Side-chain swaps in a minibinder against a DUF1876 domain-containing protein

The binder covered one face of a target helix and an adjoining strand. This surface offered basic side chains, small polar residues and an exposed hydrophobic patch. The target was a DUF1876 domain-containing protein from Streptomycetaceae, possibly a single domain of it, and the 93-residue binder met it mainly through its second and third helices. All structures and effects on binding described here were computed, not measured.

Target sequence: MDTMRHEWDVRLFFDEDGRHTECEARLVGERAPGVTARGASTCSDTDRPEARIGEELAAARALSALARKVFSQASGDIEDEVRRPIHLMY

Starting binder: SERVEEFKKVLDELVDKLKKVLPEPDRENAEEIKRELIEAQKKMVKKPPKLLAAVLKGLFNVATGALLGYAKEYGIEEEGKKLIKKLEKIFFN

Each round was compared with the baseline, the best design up to that point.

Round 1 placed L52A+L56F on the binder, and predicted binding went down. Leu52 in helix 3 had rested on the target's Ser75 and Ile78, while Leu56 only grazed Ser75. The variant could not be placed reliably on the target, so lost packing and added bulk could not be told apart as causes.

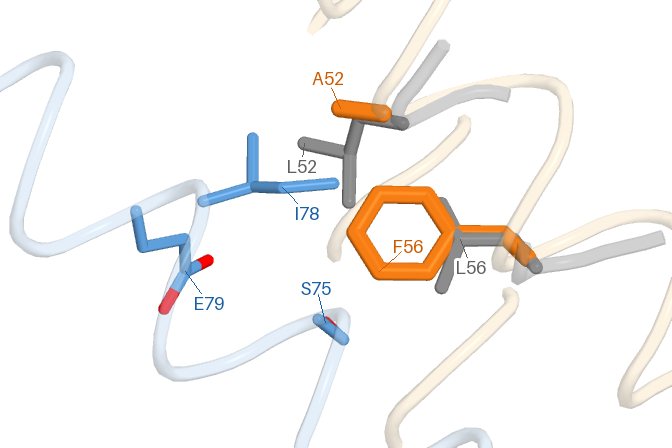
L52A+L56F near target Ser75, Ile78 and Glu79, with old side chains gray, new ones orange and target residues blue. Dashes in these pictures mark polar contacts in a single prediction; only those that persist from model to model count as bonds in the text.

In round 2, N29Q moved predicted binding upward. Asn29 in helix 2 had hydrogen-bonded to the target's Arg68, whereas the longer glutamine bonded to the backbone of Arg38 in the target strand. A backbone partner moves less than an arginine side chain and may have made a steadier anchor. This design became the baseline.

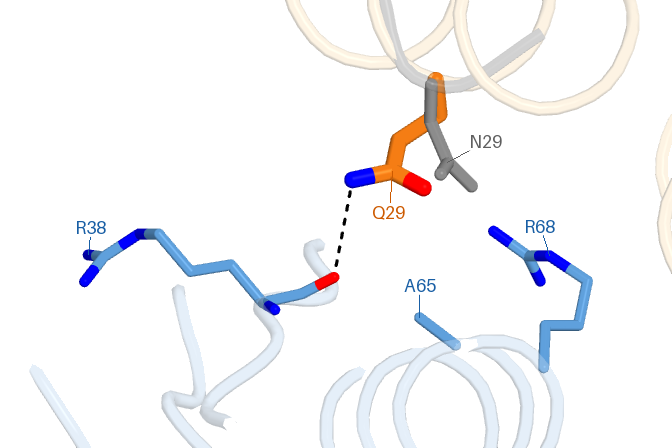
N29Q with target Arg38, Ala65 and Arg68.

With D26E in round 3, the binder's modelled hold tightened greatly. Asp26 in helix 2 had only brushed the target's Ala40 and Arg61. Glutamate hydrogen-bonded to the side chain and backbone of target Thr42 and formed a salt bridge with Arg61. The charge was the same, so the added reach probably mattered. The swap was carried forward.

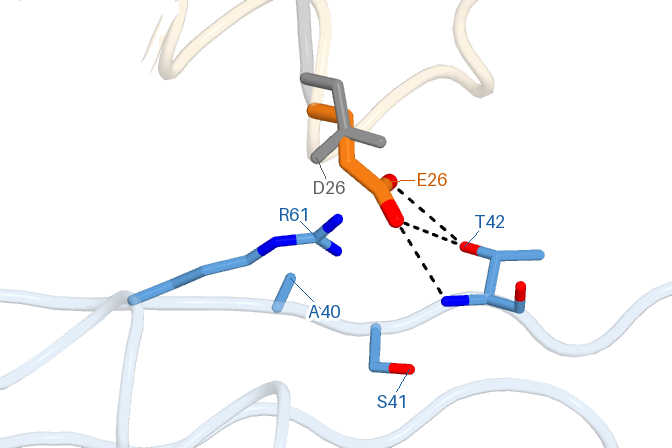
D26E with target Ala40, Ser41, Thr42 and Arg61.

The I33Q swap of round 4 seemed to hurt predicted binding and was dropped. Both side chains lay against the target's Arg68 from helix 2, so the contacts did not explain the decline. Isoleucine may simply have suited the nonpolar stem of the arginine better.

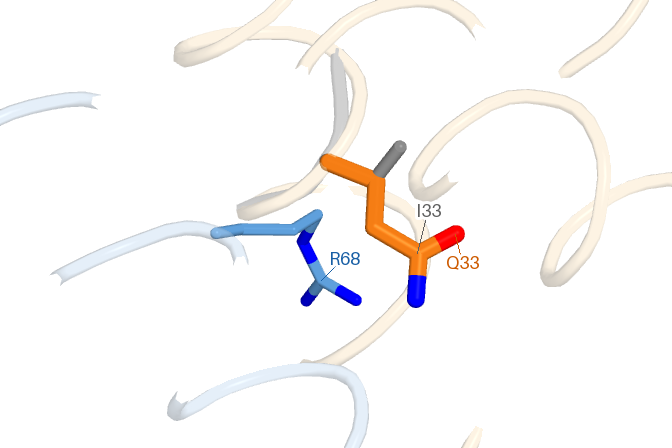
I33Q with target Arg68.

Round 5 put A66E on the binder, and predicted binding stayed about flat. Ala66 in helix 3 had hardly reached the target's Ser64 and Arg68. Glutamate lay against both, hydrogen-bonding to the serine and pairing with the arginine. Binder Glu36 also gained a salt bridge to target Lys69, while binder Val62 left Ser64. The cost of shielding a charge from water may have offset the new bonds, and the baseline was retained.

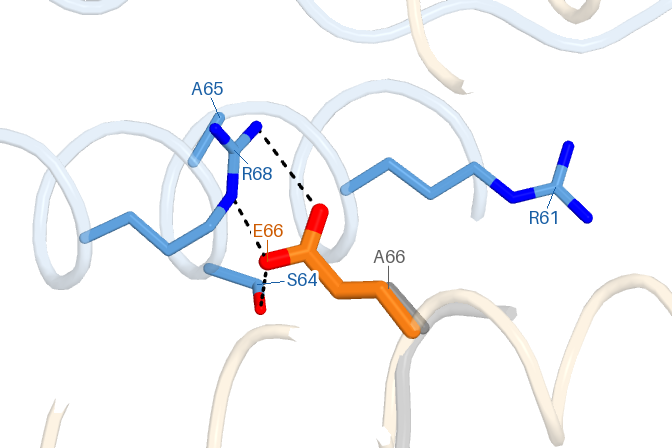
A66E with target Arg61, Ser64, Ala65 and Arg68.

For L59V in round 6, the predicted direction was steeply downward. Leu59 in helix 3 had spanned the target's Phe71 and Ser72, but valine reached only Phe71, and binder Glu32 lost its salt bridge to target Lys69. The shorter, branched side chain probably filled this central site poorly.

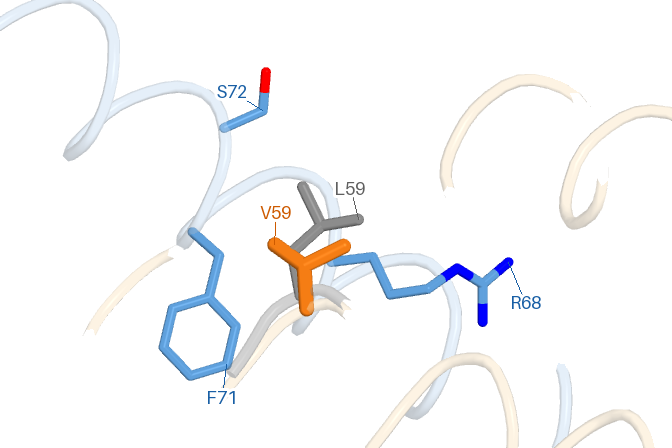
L59V with target Arg68, Phe71 and Ser72.

With Q29Y+G58L in round 7, the modelled hold loosened sharply. In place of Gln29 against target Gly39, tyrosine lay along Arg38 to Ala40 and hydrogen-bonded to target Glu22. Leucine in helix 3 pressed on target Phe71, which glycine had scarcely touched. However, binder Glu26 lost its links to the Thr42 backbone and Arg61, and Val62 left Ser64. Either larger residue could have shifted the binder.

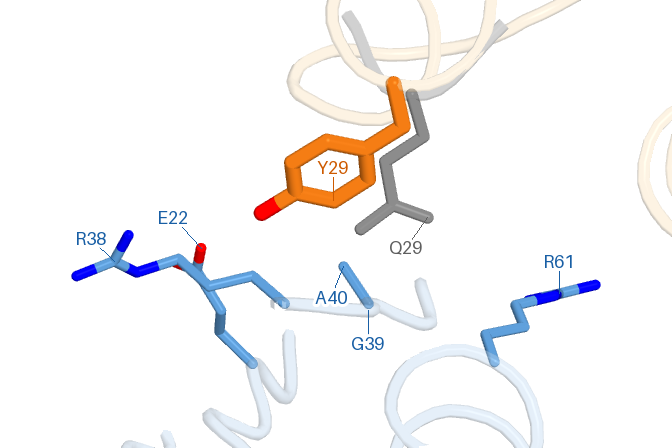
Q29Y with target Glu22, Arg38, Gly39, Ala40 and Arg61.

In round 8, E73R appeared to hurt predicted binding badly. Glu73 in helix 3 had formed a salt bridge with the target's Arg61. Arginine put a positive charge beside that same residue, probably turning attraction into repulsion, and binder Val62 again lost contact with target Ser64.

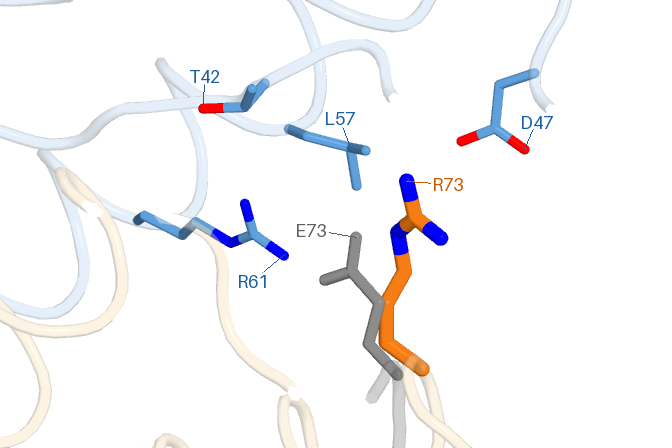
E73R with target Thr42, Asp47, Leu57 and Arg61.

Round 9 introduced P25A+I76V, and predicted binding was essentially level. Proline and alanine at position 25 in helix 2 both only skimmed the target around Ala40, and binder loop position 76 made no lasting contact with either side chain. Both sites appeared peripheral, and the baseline stood.

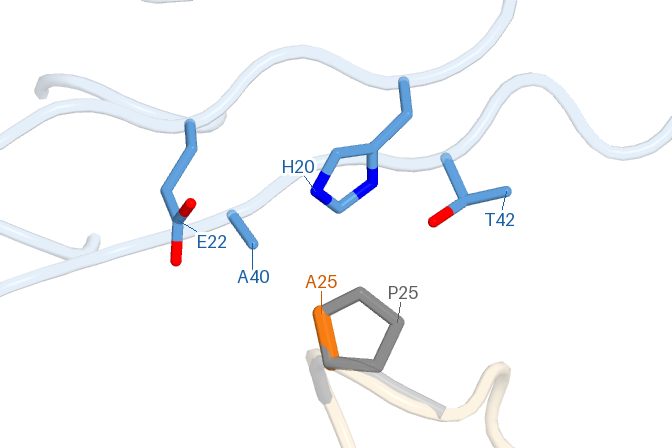
P25A with target His20, Glu22, Ala40 and Thr42.

A63L in round 10 sent predicted binding far downward. Ala63 in helix 3 had sat just within reach of the target's Arg68, and the leucine variant had no dependable bound arrangement. The position may have lacked room for a larger residue.

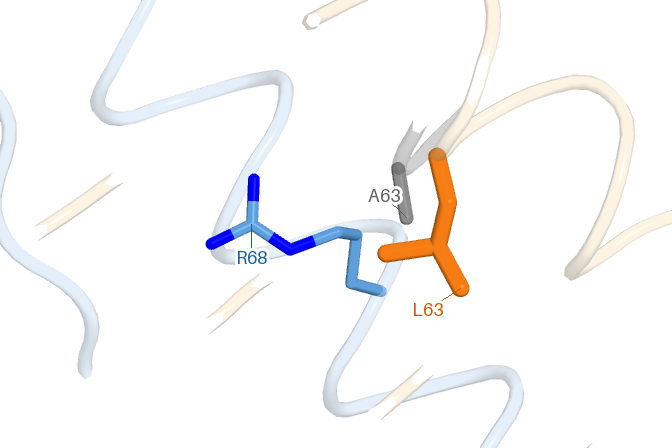
A63L with target Arg68.

With L56Q+A66E in round 11, the modelled hold tightened. Gln56 hydrogen-bonded to the target's Ser75, which leucine had only grazed, and Glu66 again engaged Ser64 and Arg68. Binder Glu32 and Glu36 gained salt bridges to target Arg68 and Lys69, respectively, although Glu26 released the Thr42 backbone and Leu59 left Ser72. Because A66E alone had been neutral on the same baseline, the gain pointed to Gln56, by itself or in cooperation with Glu66. Both swaps entered the baseline.

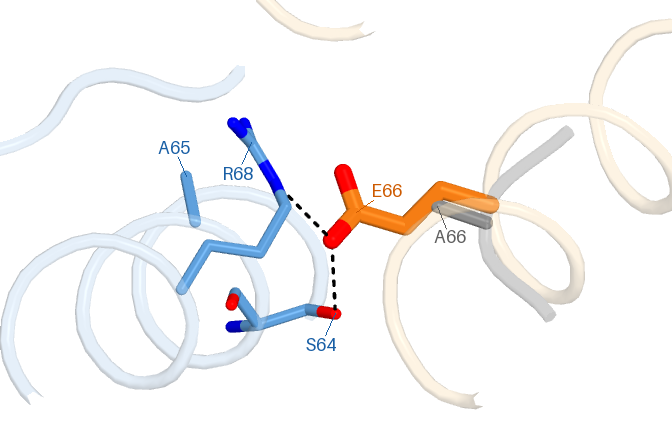
A66E with target Ser64, Ala65 and Arg68.

The I33D+V62E pair of round 12 seemed to harm predicted binding severely. Ile33 and Val62 had both lain against the target's Arg68, and the variant yielded no trustworthy complex. Despite the opposite charges, acids may have been poor substitutes for nonpolar packing on this arginine, though neither swap was tested alone.

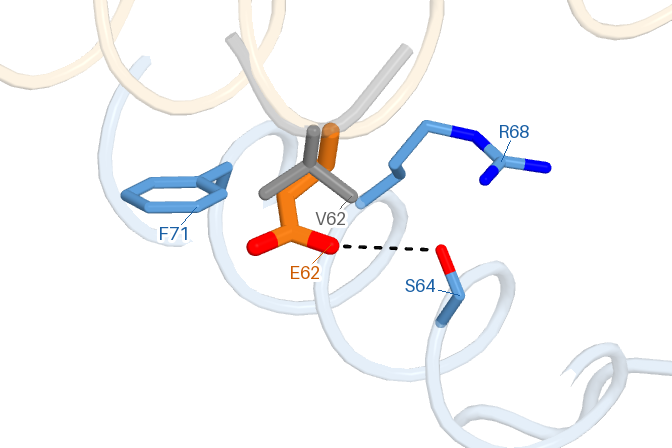
V62E with target Ser64, Arg68 and Phe71.

Round 13 placed I33K+L51F on the binder, and predicted binding fell far below the baseline. Ile33 had contacted target Arg68, and Leu51 in helix 3 had contacted target Ile78. The variant's placement was again uncertain. Like-charge repulsion at position 33 and crowding at position 51 were both plausible causes.

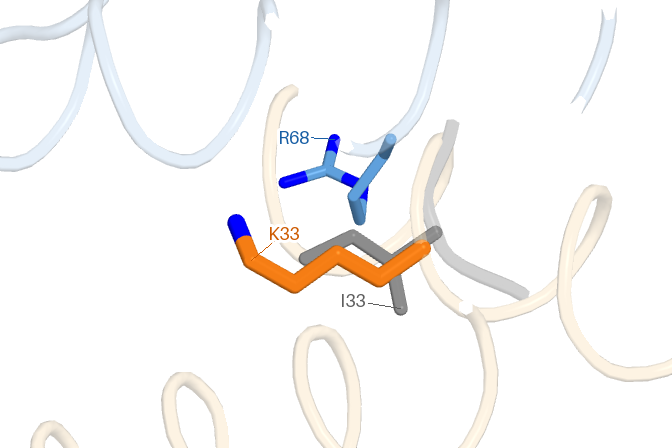
I33K with target Arg68.

For E32D+K43L in round 14, both in helix 2, the predicted direction was downward. Glu32 had formed salt bridges with the target's Arg68 and Lys69, while Lys43 had hydrogen-bonded to Ser75 and paired with Glu79. The shorter aspartate and uncharged leucine made only glancing contacts, and binder Glu36 lost Lys69. Closer contact of binder Glu26 with target Ser41 and Thr42 apparently did not compensate.

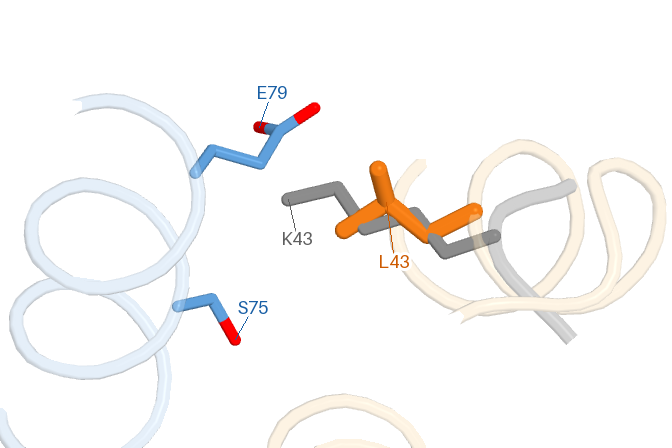
K43L with target Ser75 and Glu79.

With K43F+G58M in round 15, the modelled hold loosened greatly. Phenylalanine still touched the target's Glu79 but could make none of the lysine's polar bonds, while methionine reached target Phe71. The binder also lost contacts from Glu32 to Arg68, Leu52 to Glu79 and Val55 to Ala74. Both designs that enlarged Gly58 fared badly, but each carried a second swap, leaving the cause open.

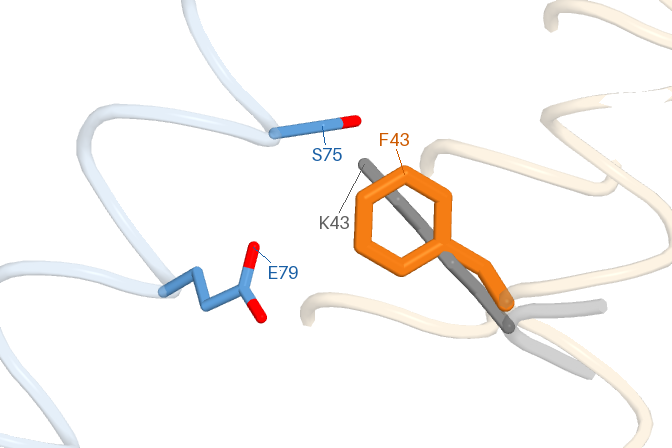
K43F with target Ser75 and Glu79.

In round 16, E32M appeared to hurt predicted binding. Methionine only brushed the target's Arg68 and Lys69, giving up the glutamate's salt bridges. Binder Glu36 lost Lys69 and Glu66 lost its bond to Ser64, although Glu26 regained the Thr42 backbone. Together with round 14, this suggested that position 32 needed both charge and length.

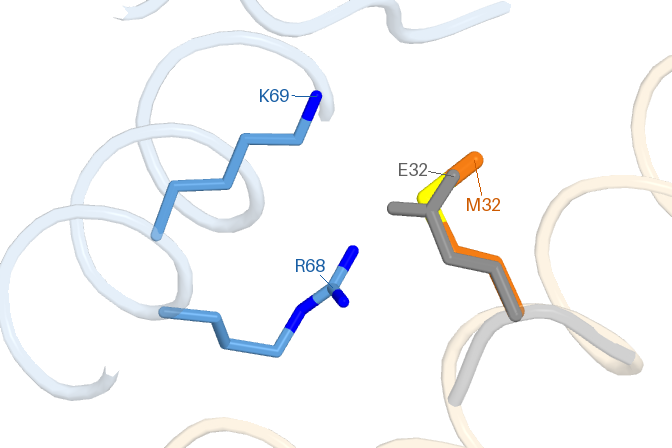
E32M with target Arg68 and Lys69.

Round 17 put E26D+E36D on the binder, and predicted binding remained roughly flat, so the baseline was kept. Asp26 lost the hydrogen bond to target Thr42, and Asp36 in helix 2 held Arg68 but not Lys69. Binder Pro23 and Glu66 also lost contacts, while Leu59 gained Ser72 and Val62 gained Phe71. That packing may have compensated. Alternatively, Glu26 may have mattered less by this stage, having already lost some of the bonds it made in round 3.

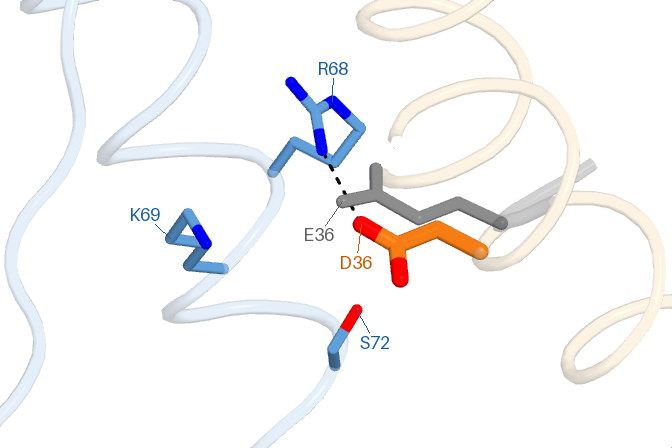
E36D with target Arg68, Lys69 and Ser72.

The best design overall was that of round 11, carrying D26E+N29Q+L56Q+A66E. Its interface was modelled with confidence, and its predicted binding was far better than that of the starting binder.

Final binder: SERVEEFKKVLDELVDKLKKVLPEPEREQAEEIKRELIEAQKKMVKKPPKLLAAVQKGLFNVATGELLGYAKEYGIEEEGKKLIKKLEKIFFN

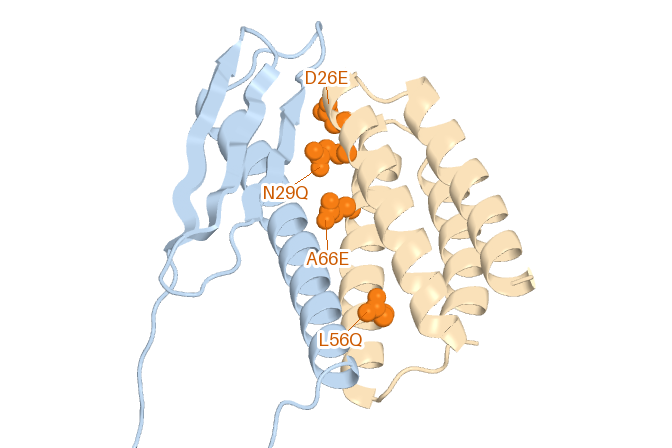
The final complex, with the target pale blue, the binder pale orange and side chains that differ from the start as orange spheres.

Overall, the predictions favored aliphatic binder residues at positions 51, 52, 55 and 59 over the target's Phe71 to Ile78 patch, with leucine much preferred to valine at 59. They favored nonpolar Ile33 and Val62 against target Arg68, with acids nearby: glutamate at 32 and either acid at 36, while Glu66 brought no gain alone. At the edges, they favored Glu73 opposite target Arg61 and Lys43 opposite Glu79. Gains came with polar side chains long enough to reach a partner: Gln29 to the Arg38 backbone, Gln56 to Ser75 alongside Glu66, and Glu26 to Thr42, though its advantage depended on the other residues present. The predictions disfavored positive charge beside Arg61, polar replacements for Ile33, loss of the charged pairs, and bulk at position 63 and, less certainly, at 58.